Minibinder designs against Arcanobacterium RecX

The target is the regulatory protein RecX from Arcanobacterium.

Target sequence: MVDYAEEADFVRGKRRKKRLSPHEINERRQARNAARTEDEWYALARDVVYRQLAMSDRSEKQLRDALARRDVPEAISEATIKKFRDSGLIDDSKYALAFVRLRAVEKSTSRRKLREELRNRGISGQLAEQALAQVTDTDEYNSAVELVRKKMRASARLEPDVARRRIYGALARRGFSSETIRKAMECAHTDAESDYL

Starting binder sequence: MIETEEFKTKDGKLQLKYRFEKNNKIVHFIARIGKDGSIHVLLEDKNKDDPDSDSSHSIFEIPSKDPEKTLQRLIKIMRALIKLELDEDEE

A model of the two together, with the target as the first chain:
């Protein structure tokens, strides 16, 4: 986190011309933090969370990380998070459901990848699995087939073995299992081959 | 006690102003869409018992590709926080 951004977080300002060593930047940050009163810390924490939520929905972990990047003391972070949770503005269950629903519409990601993304946002266990239940095995397979068809069209000018390897890799990076990829590629290939018979 | 004003400026841009009062505190919240499309926010806390006391205030910008949607989110957030403050400070 950049010290001059912290000083200007609630007032628009620039500190781009001053060059300080990493050590000097850290010392200035520590001095500013030491000068803050408890009330100033609470105001900063509130404004950090408020700004984050105004831009998009956030998980509790994302908000805690934003507070930590501003060096907000843990006790103040906990009190601030509790206030926003009690108001319903932080709701990891609602966040997870919306996150998975949005990604399912995009049809670009497997449940395995969605689970990893939720975990990175601090959402795991039963809460994650309840959100992931929105995506069935059939939904995931159909998404894989559609993605293969799209990639086949984009790779039409490539040598067939090269195209197949690229398509396989693209689906693997999105977390589809080898069995799902193979079945999806077979489905798309069979459609193309039906013209020979 | 809550006093709110939602109105458009001369340029037709949406502006939001809240003033509410609880537990010897007066809070002013003003948000407007700036010329660059960002949301400019002023948030000021004052102690009602000492109107000459030092106030706490924040001025910041929220970048947005959809400023009206961002402002509508701010309205929802402010209303939820005001409802919580009216019910209980610690619950």
């Amino acid at each position: 986190m950049v010290d001059y951004a912290e000083e200007a977080d609630f007032v628009r300002g620039k500190r781009r011309k001053k060059r300080l060593s990493p050590h000097e930047i850290n010392e200035r940050r520590q001095a500013r933090n030491a000068a803050r009163t408890e009330d100033e810390w609470y105001a900063l924490a509130r404004d950090v969370v408020y700004r984050q939520l105004a831009m998009s929905d956030r998980s509790e972990k994302q908000l805690r990380d934003a507070l930590a990047r501003r060096d907000v003391p843990e006790a103040i972070s906990e009190a601030t998070i509790k206030k926003f949770r009690d108001s319903g503005l932080i709701d990891d269950s609602k966040y997870a459901l919306a996150f998975v629903r949005l990604r399912a519409v995009e049809k670009s990601t497997s449940r395995r990848k969605l689970r990893e993304e939720l975990r990175n946002r601090g959402i795991s266990g039963q809460l994650a699995e309840q959100a992931l239940a929105q995506v069935t095995d059939t939904d995931e397979y159909n998404s894989a087939v559609e993605l293969v068809r799209k990639k086949m069209r984009a790779s039409a000018r490539l040598e067939p073995d090269v195209a197949r390897r690229r398509i396989y890799g693209a689906l693997a990076r999105r977390g589809f299992s080898s069995e799902t990829i193979r079945k999806a590629m077979e489905c798309a290939h069979t459609d193309a081959e039906s013209d020979y018979l | 006690m809550i006093e709110t004003e939602e109105f458009k400026t001369k340029d037709g841009k949406l502006q939001l102003k809240y003033r509410f009062e609880k537990n010897n505190k007066i809070v002013h919240f003003i948000a407007r869409i700036g010329k660059d499309g960002s949301i400019h926010v002023l948030l000021e806390d004052k102690n009602k018992d000492d109107p000459d006391s030092d106030s706490s205030h924040s001025i910041f910008e929220i970048p947005s590709k959809d400023p009206e949607k961002t402002l509508q989110r701010l309205i929802k957030i402010m209303r939820a926080l005001i409802k919580l403050e009216l019910d209980e400070d610690e619950e």

All structures and effects on binding described here come from computational prediction, not from laboratory measurement.

1. The H57R, R73N, L81M, L84I variant is predicted to outperform the starting binder. On the binder's helix, N73 keeps a backbone hydrogen bond to target A54 but gives up the arginine's other contacts, including a salt bridge to target D57. The flexible M81 retains the leucine's packing on target Y50, F84 and L89 and adds target K83, which I84 leaves while staying on target D86 and S87. Binder position 57 makes no stable contact before or after. The binder shifts and its sheet picks up target Y4 and F10, so no single mutation can be credited. This becomes the working design.

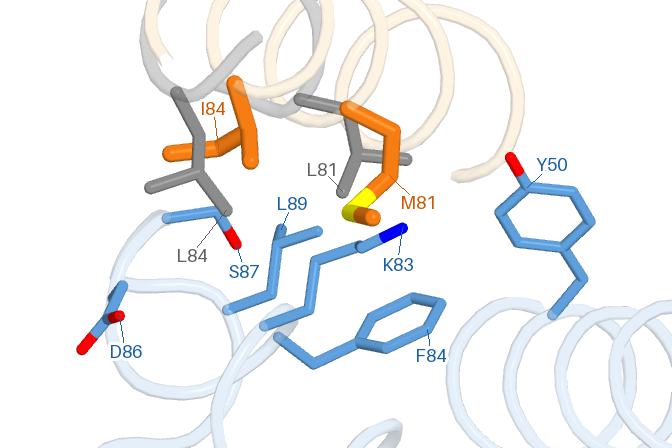
L81M and L84I with target Y50, K83, F84, D86, S87 and L89, showing old side chains in gray, new ones in orange and target residues in blue. Here and below, any dashes link polar atoms that lie close in one sampled model; the text goes by what most predictions agree on, which may be fewer bonds.

2. Introduced into the working design, I30L, R32F, V41F and L42Y produce a predicted loss in binding. All lie in the binder's sheet. I30 rested on target Y4, and R32 and L42 on target F10, but their replacements hold no lasting contact. F41 reaches target Y50 as the pose moves, apparently too little to make up for the lost packing.

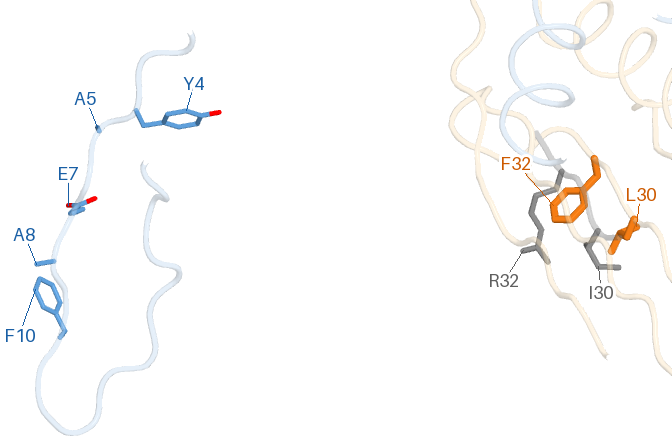
R32F and I30L with target Y4, A5, E7, A8 and F10.

3. H40A, F60Y, L74F and M81F greatly weaken predicted binding, leaving no reliable placement on the target. Binder H40 lay against target F10 and V11, F60 against target D47, L74 against target A54, and M81 among target Y50, K83, F84 and L89. Rigid rings at 74 and 81 may crowd places that suited aliphatic chains, though the mutations cannot be separated.

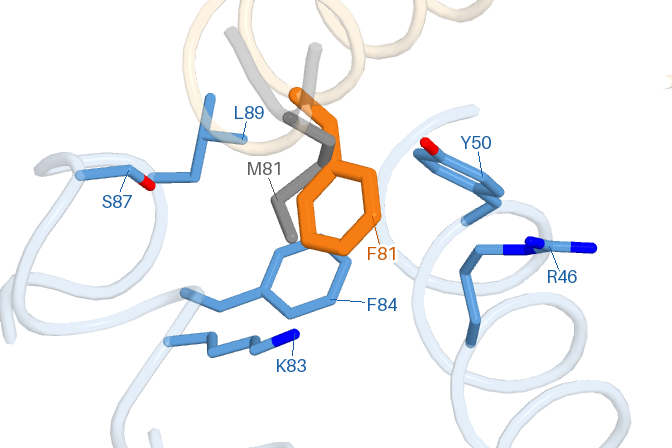
M81F with target R46, Y50, K83, F84, S87 and L89.

4. In terms of predicted binding, S38K, H40Y and E61R make the binder inferior to the working design. In the sheet, Y40 loses the histidine's packing on target F10 and V11. R61 also leaves V11, but keeps its backbone hydrogen bond to target R51. Position 38 stays out of contact, and binder D45 loses its salt bridge to target R46. These losses plausibly add up.

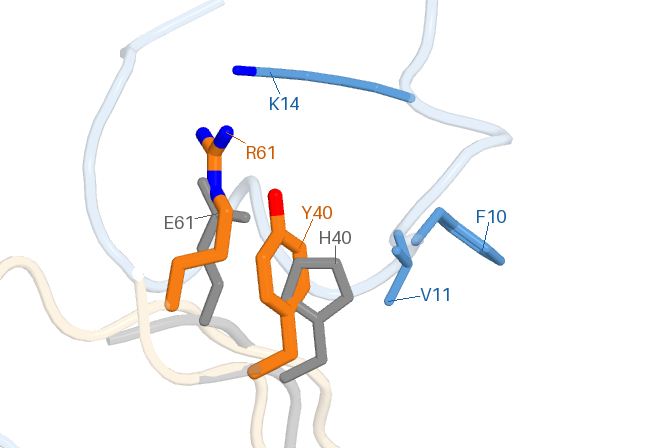
E61R and H40Y with target F10, V11 and K14.

5. The K17V, R32Y, H40Y, R79K variant is predicted to underperform the working design by a wide margin. Valine cannot replace the hydrogen bond from binder K17 to the backbone of target V2, and neither tyrosine holds target F10. Binder P63 also comes off target M55, while helix position 79 remains uninvolved. The sheet seems to release the target's N-terminal segment with nothing in exchange.

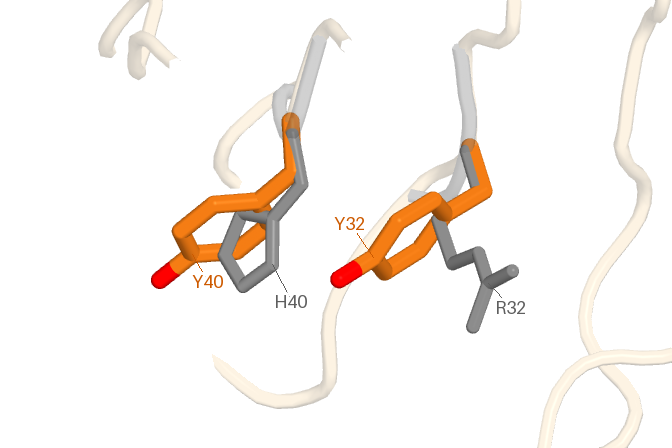
R32Y and H40Y, with the old binder laid onto the new pose and no target residue close enough to draw.

6. Introduced into the working design, H40Q, S58A, F60W and E61Q produce a large predicted loss, and the model cannot dock the binder with confidence. Alanine removes the hydroxyl that bonded binder S58 to target D47, and tryptophan adds bulk where F60 met that same residue. The glutamines replace side chains that touched target V11. Any of these could contribute.

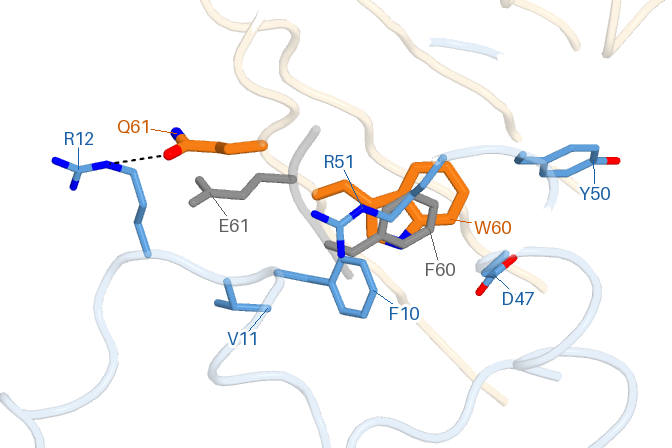
F60W and E61Q with target F10, V11, R12, D47, Y50 and R51.

7. N24G, E61R and I82P improve predicted binding. Binder loop position 24 and helix position 82 have no stable target contact either way, and R61 keeps the backbone bond to target R51 while leaving V11. The pose changes: the sheet lets go of target Y4 and F10, binder K83 meets target S87, and binder I84 gains target Y50 and F84. Proline may reshape the helix near its end, but that is an inference. Since E61R also appears in design 4, its effect cannot be read from either result. This becomes the working design, and it shows that the Y4 and F10 contacts are dispensable in this pose.

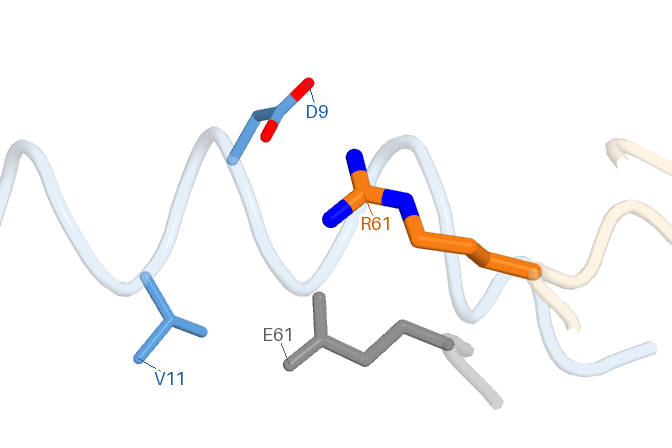
E61R with target D9 and V11.

8. In terms of predicted binding, K8E, P63L and E91Q make the binder superior to the working design. None of the new side chains holds a contact, and P63 only grazed target R51 and M55, so local contacts do not explain the gain. The binder settles differently, with R57 forming a salt bridge to target D47 and I59 packing there in place of F60. Binder L43 and S58 leave target R46, and binder K22 comes near it despite their shared positive charge. This becomes the working design.

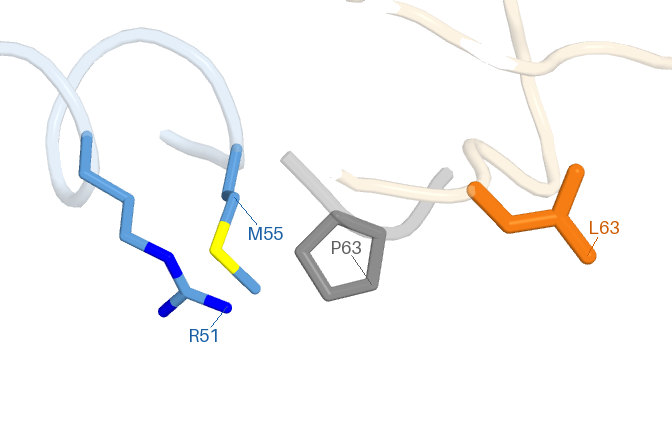
P63L with target R51 and M55.

9. The S38K, S56K, K83L variant is predicted to underperform the working design. On the binder's helix, L83 packs on target S87 as the lysine did. In the sheet, K38 makes no contact and K56 only brushes target D39. The pose slips, restoring binder L43 on target R46 and bonding S58 to target D47, but R57 and I59 both lose D47. That exchange may account for the decline.

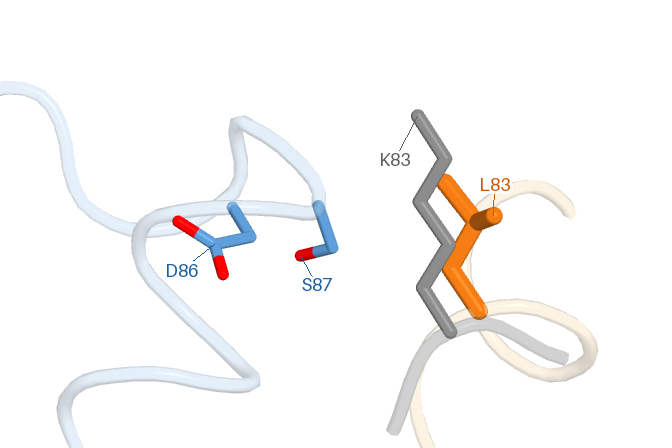
K83L with target D86 and S87.

10. Introduced into the working design, T70Y, I77F and M81V produce a steep predicted loss, with no dependable pose. All sit along the binder's helix, where T70 skimmed target A54, I77 fitted against target Y50, L53 and A54, and M81 lay on Y50. The rings may be too bulky for this close fit, and valine may be too short to reach Y50.

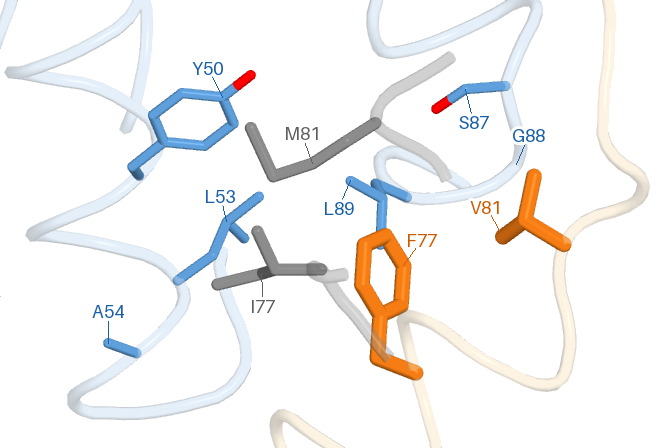
I77F and M81V, laid onto the earlier design's pose, with target Y50, L53, A54, S87, G88 and L89.

11. K22R, F60Y, I62L and E85K sharply weaken predicted binding, and the binder's position becomes uncertain. Binder E85 formed a salt bridge with target R46 and a hydrogen bond with target Y50, so lysine there would probably be repelled by R46. R22 keeps a positive charge near the same arginine. Y60 adds a hydroxyl to a ring that packed on target Y50, R51 and A54, while I62 was only marginally in contact.

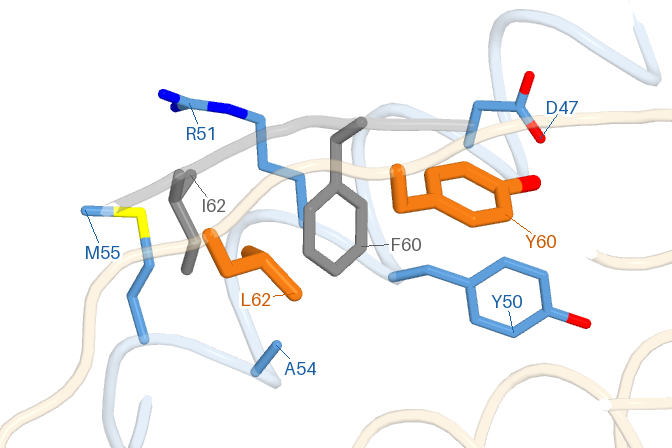
F60Y and I62L, laid onto the earlier design's pose, with target D47, Y50, R51, A54 and M55.

12. In terms of predicted binding, R57N, I59Y, I77W and A80L make the binder far inferior to the working design, with no trustworthy pose. Asparagine cannot keep binder R57's salt bridge to target D47. The other mutations enlarge side chains already touching the target: I59 at D47 and Y50, I77 at Y50, L53 and A54, and A80 at L89. Crowding is a likely contributor.

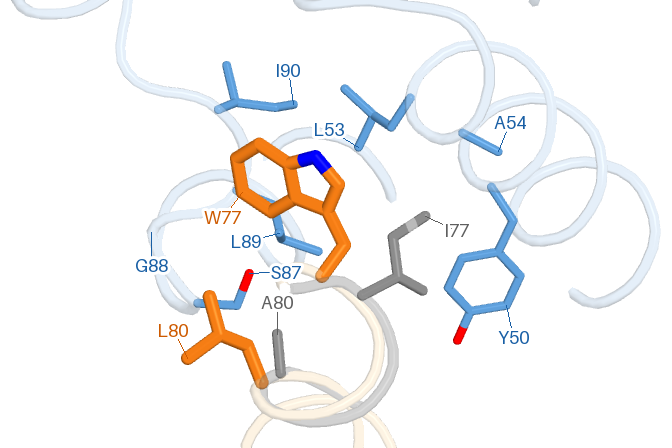
I77W and A80L, laid onto the earlier design's pose, with target Y50, L53, A54, S87, G88, L89 and I90.

13. The K22E, N73D, E85A variant is predicted to fall far short of the working design and finds no convincing placement. E22 could relieve repulsion with target R46, but A85 removes the binder's salt bridge to it and the hydrogen bond to target Y50. Binder N73 bonded to the backbone of target A54, probably as a donor, a role that charged aspartate cannot fill.

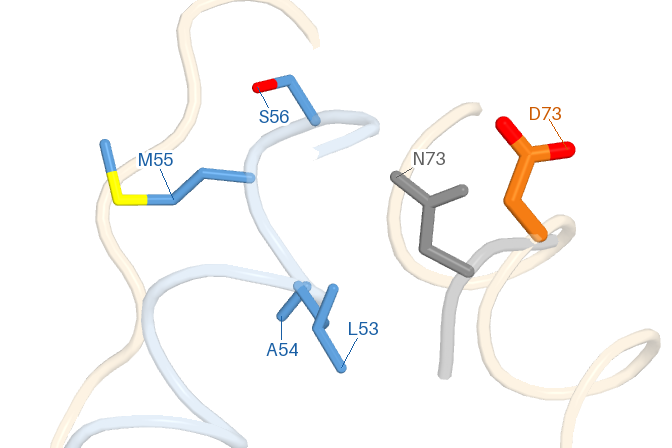
N73D, laid onto the earlier design's pose, with target L53, A54, M55 and S56.

14. Introduced into the working design, F60W, I62D and T70M produce a large predicted loss. Binder W60 still covers target R51 and A54 but loses Y50, and D62, like the isoleucine, is only at the fringe of target R51 and M55. M70 gains packing on target A54 and M55, yet the binder shifts and R57 loses its salt bridge to target D47. The added packing seems a poor trade for Y50 and D47.

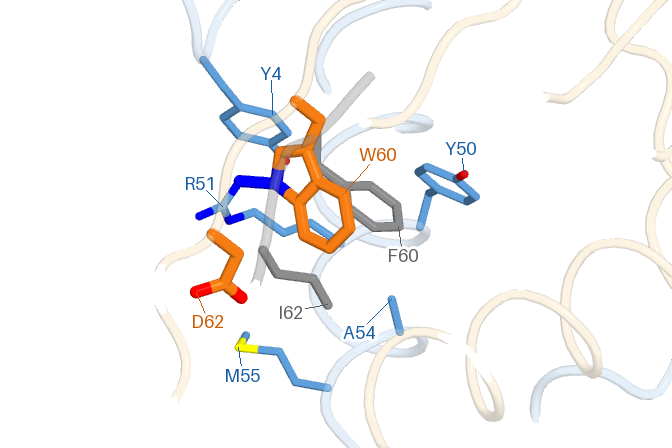
F60W and I62D with target Y4, Y50, R51, A54 and M55.

15. T70Y, K83L, E85Y and D87Q severely weaken predicted binding, and no pose is well supported. Tyrosine at binder position 85 lacks the charge that paired with target R46, and at 70 it adds bulk beside target A54. Binder K83 rested on target S87, and loop residue D87 just reached target K83. The lost salt bridge is a plausible cause, though not an isolated one.

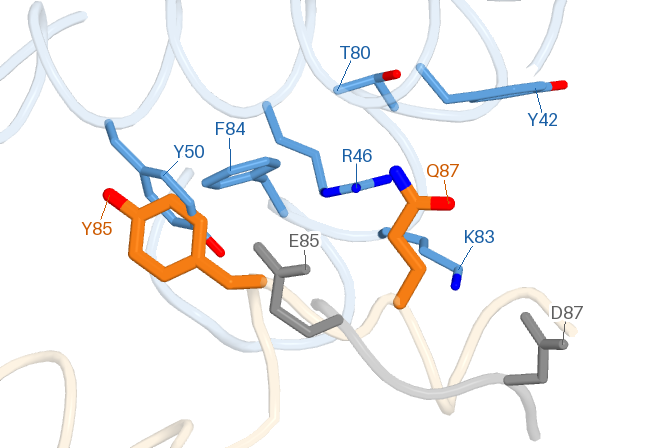
E85Y and D87Q, laid onto the earlier design's pose, with target Y42, R46, Y50, T80, K83 and F84.

Design 8 is the best overall, with a confidently modelled interface and far better predicted binding than the start. It carries K8E, N24G, H57R, E61R, P63L, R73N, L81M, I82P, L84I and E91Q.

Final binder sequence: MIETEEFETKDGKLQLKYRFEKNGKIVHFIARIGKDGSIHVLLEDKNKDDPDSDSSRSIFRILSKDPEKTLQNLIKIMRAMPKIELDEDEQ

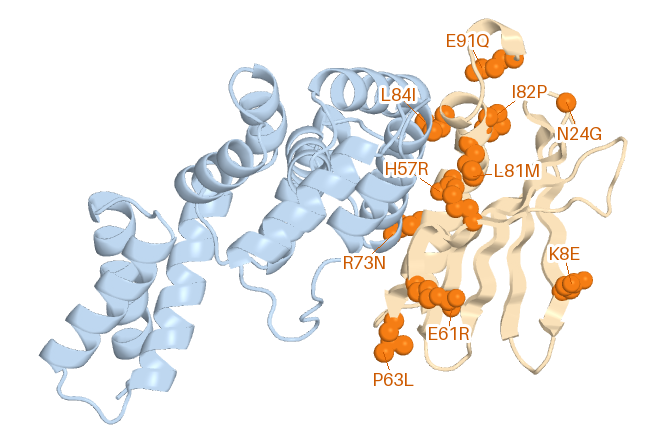
The final complex, with the target in pale blue, the binder in pale orange and side chains that differ from the start as orange spheres.

The predictions favor a binder that surrounds target Y50 and covers A54 with hydrophobic side chains of the right size. Binder I59 and F60 do this from the sheet, and L74, I77, M81 and I84 from the helix, with I84 also reaching target F84 and S87 and the small A80 lying against target L89. Around this patch they favor a positive side chain at binder 57 for target D47, a carboxylate at 85 for target R46 and Y50, and a neutral amide at 73 for the backbone of target A54.

They disfavor tyrosine or tryptophan at binder 60, aromatic rings at 59, 70, 74, 77 and 81, and loss of the charge at 57 or 85. Contacts with target Y4 and F10 are not required. Every design changes several residues at once, so these preferences are inferred from combinations, and mutations outside the interface can also matter, apparently by changing how the binder sits.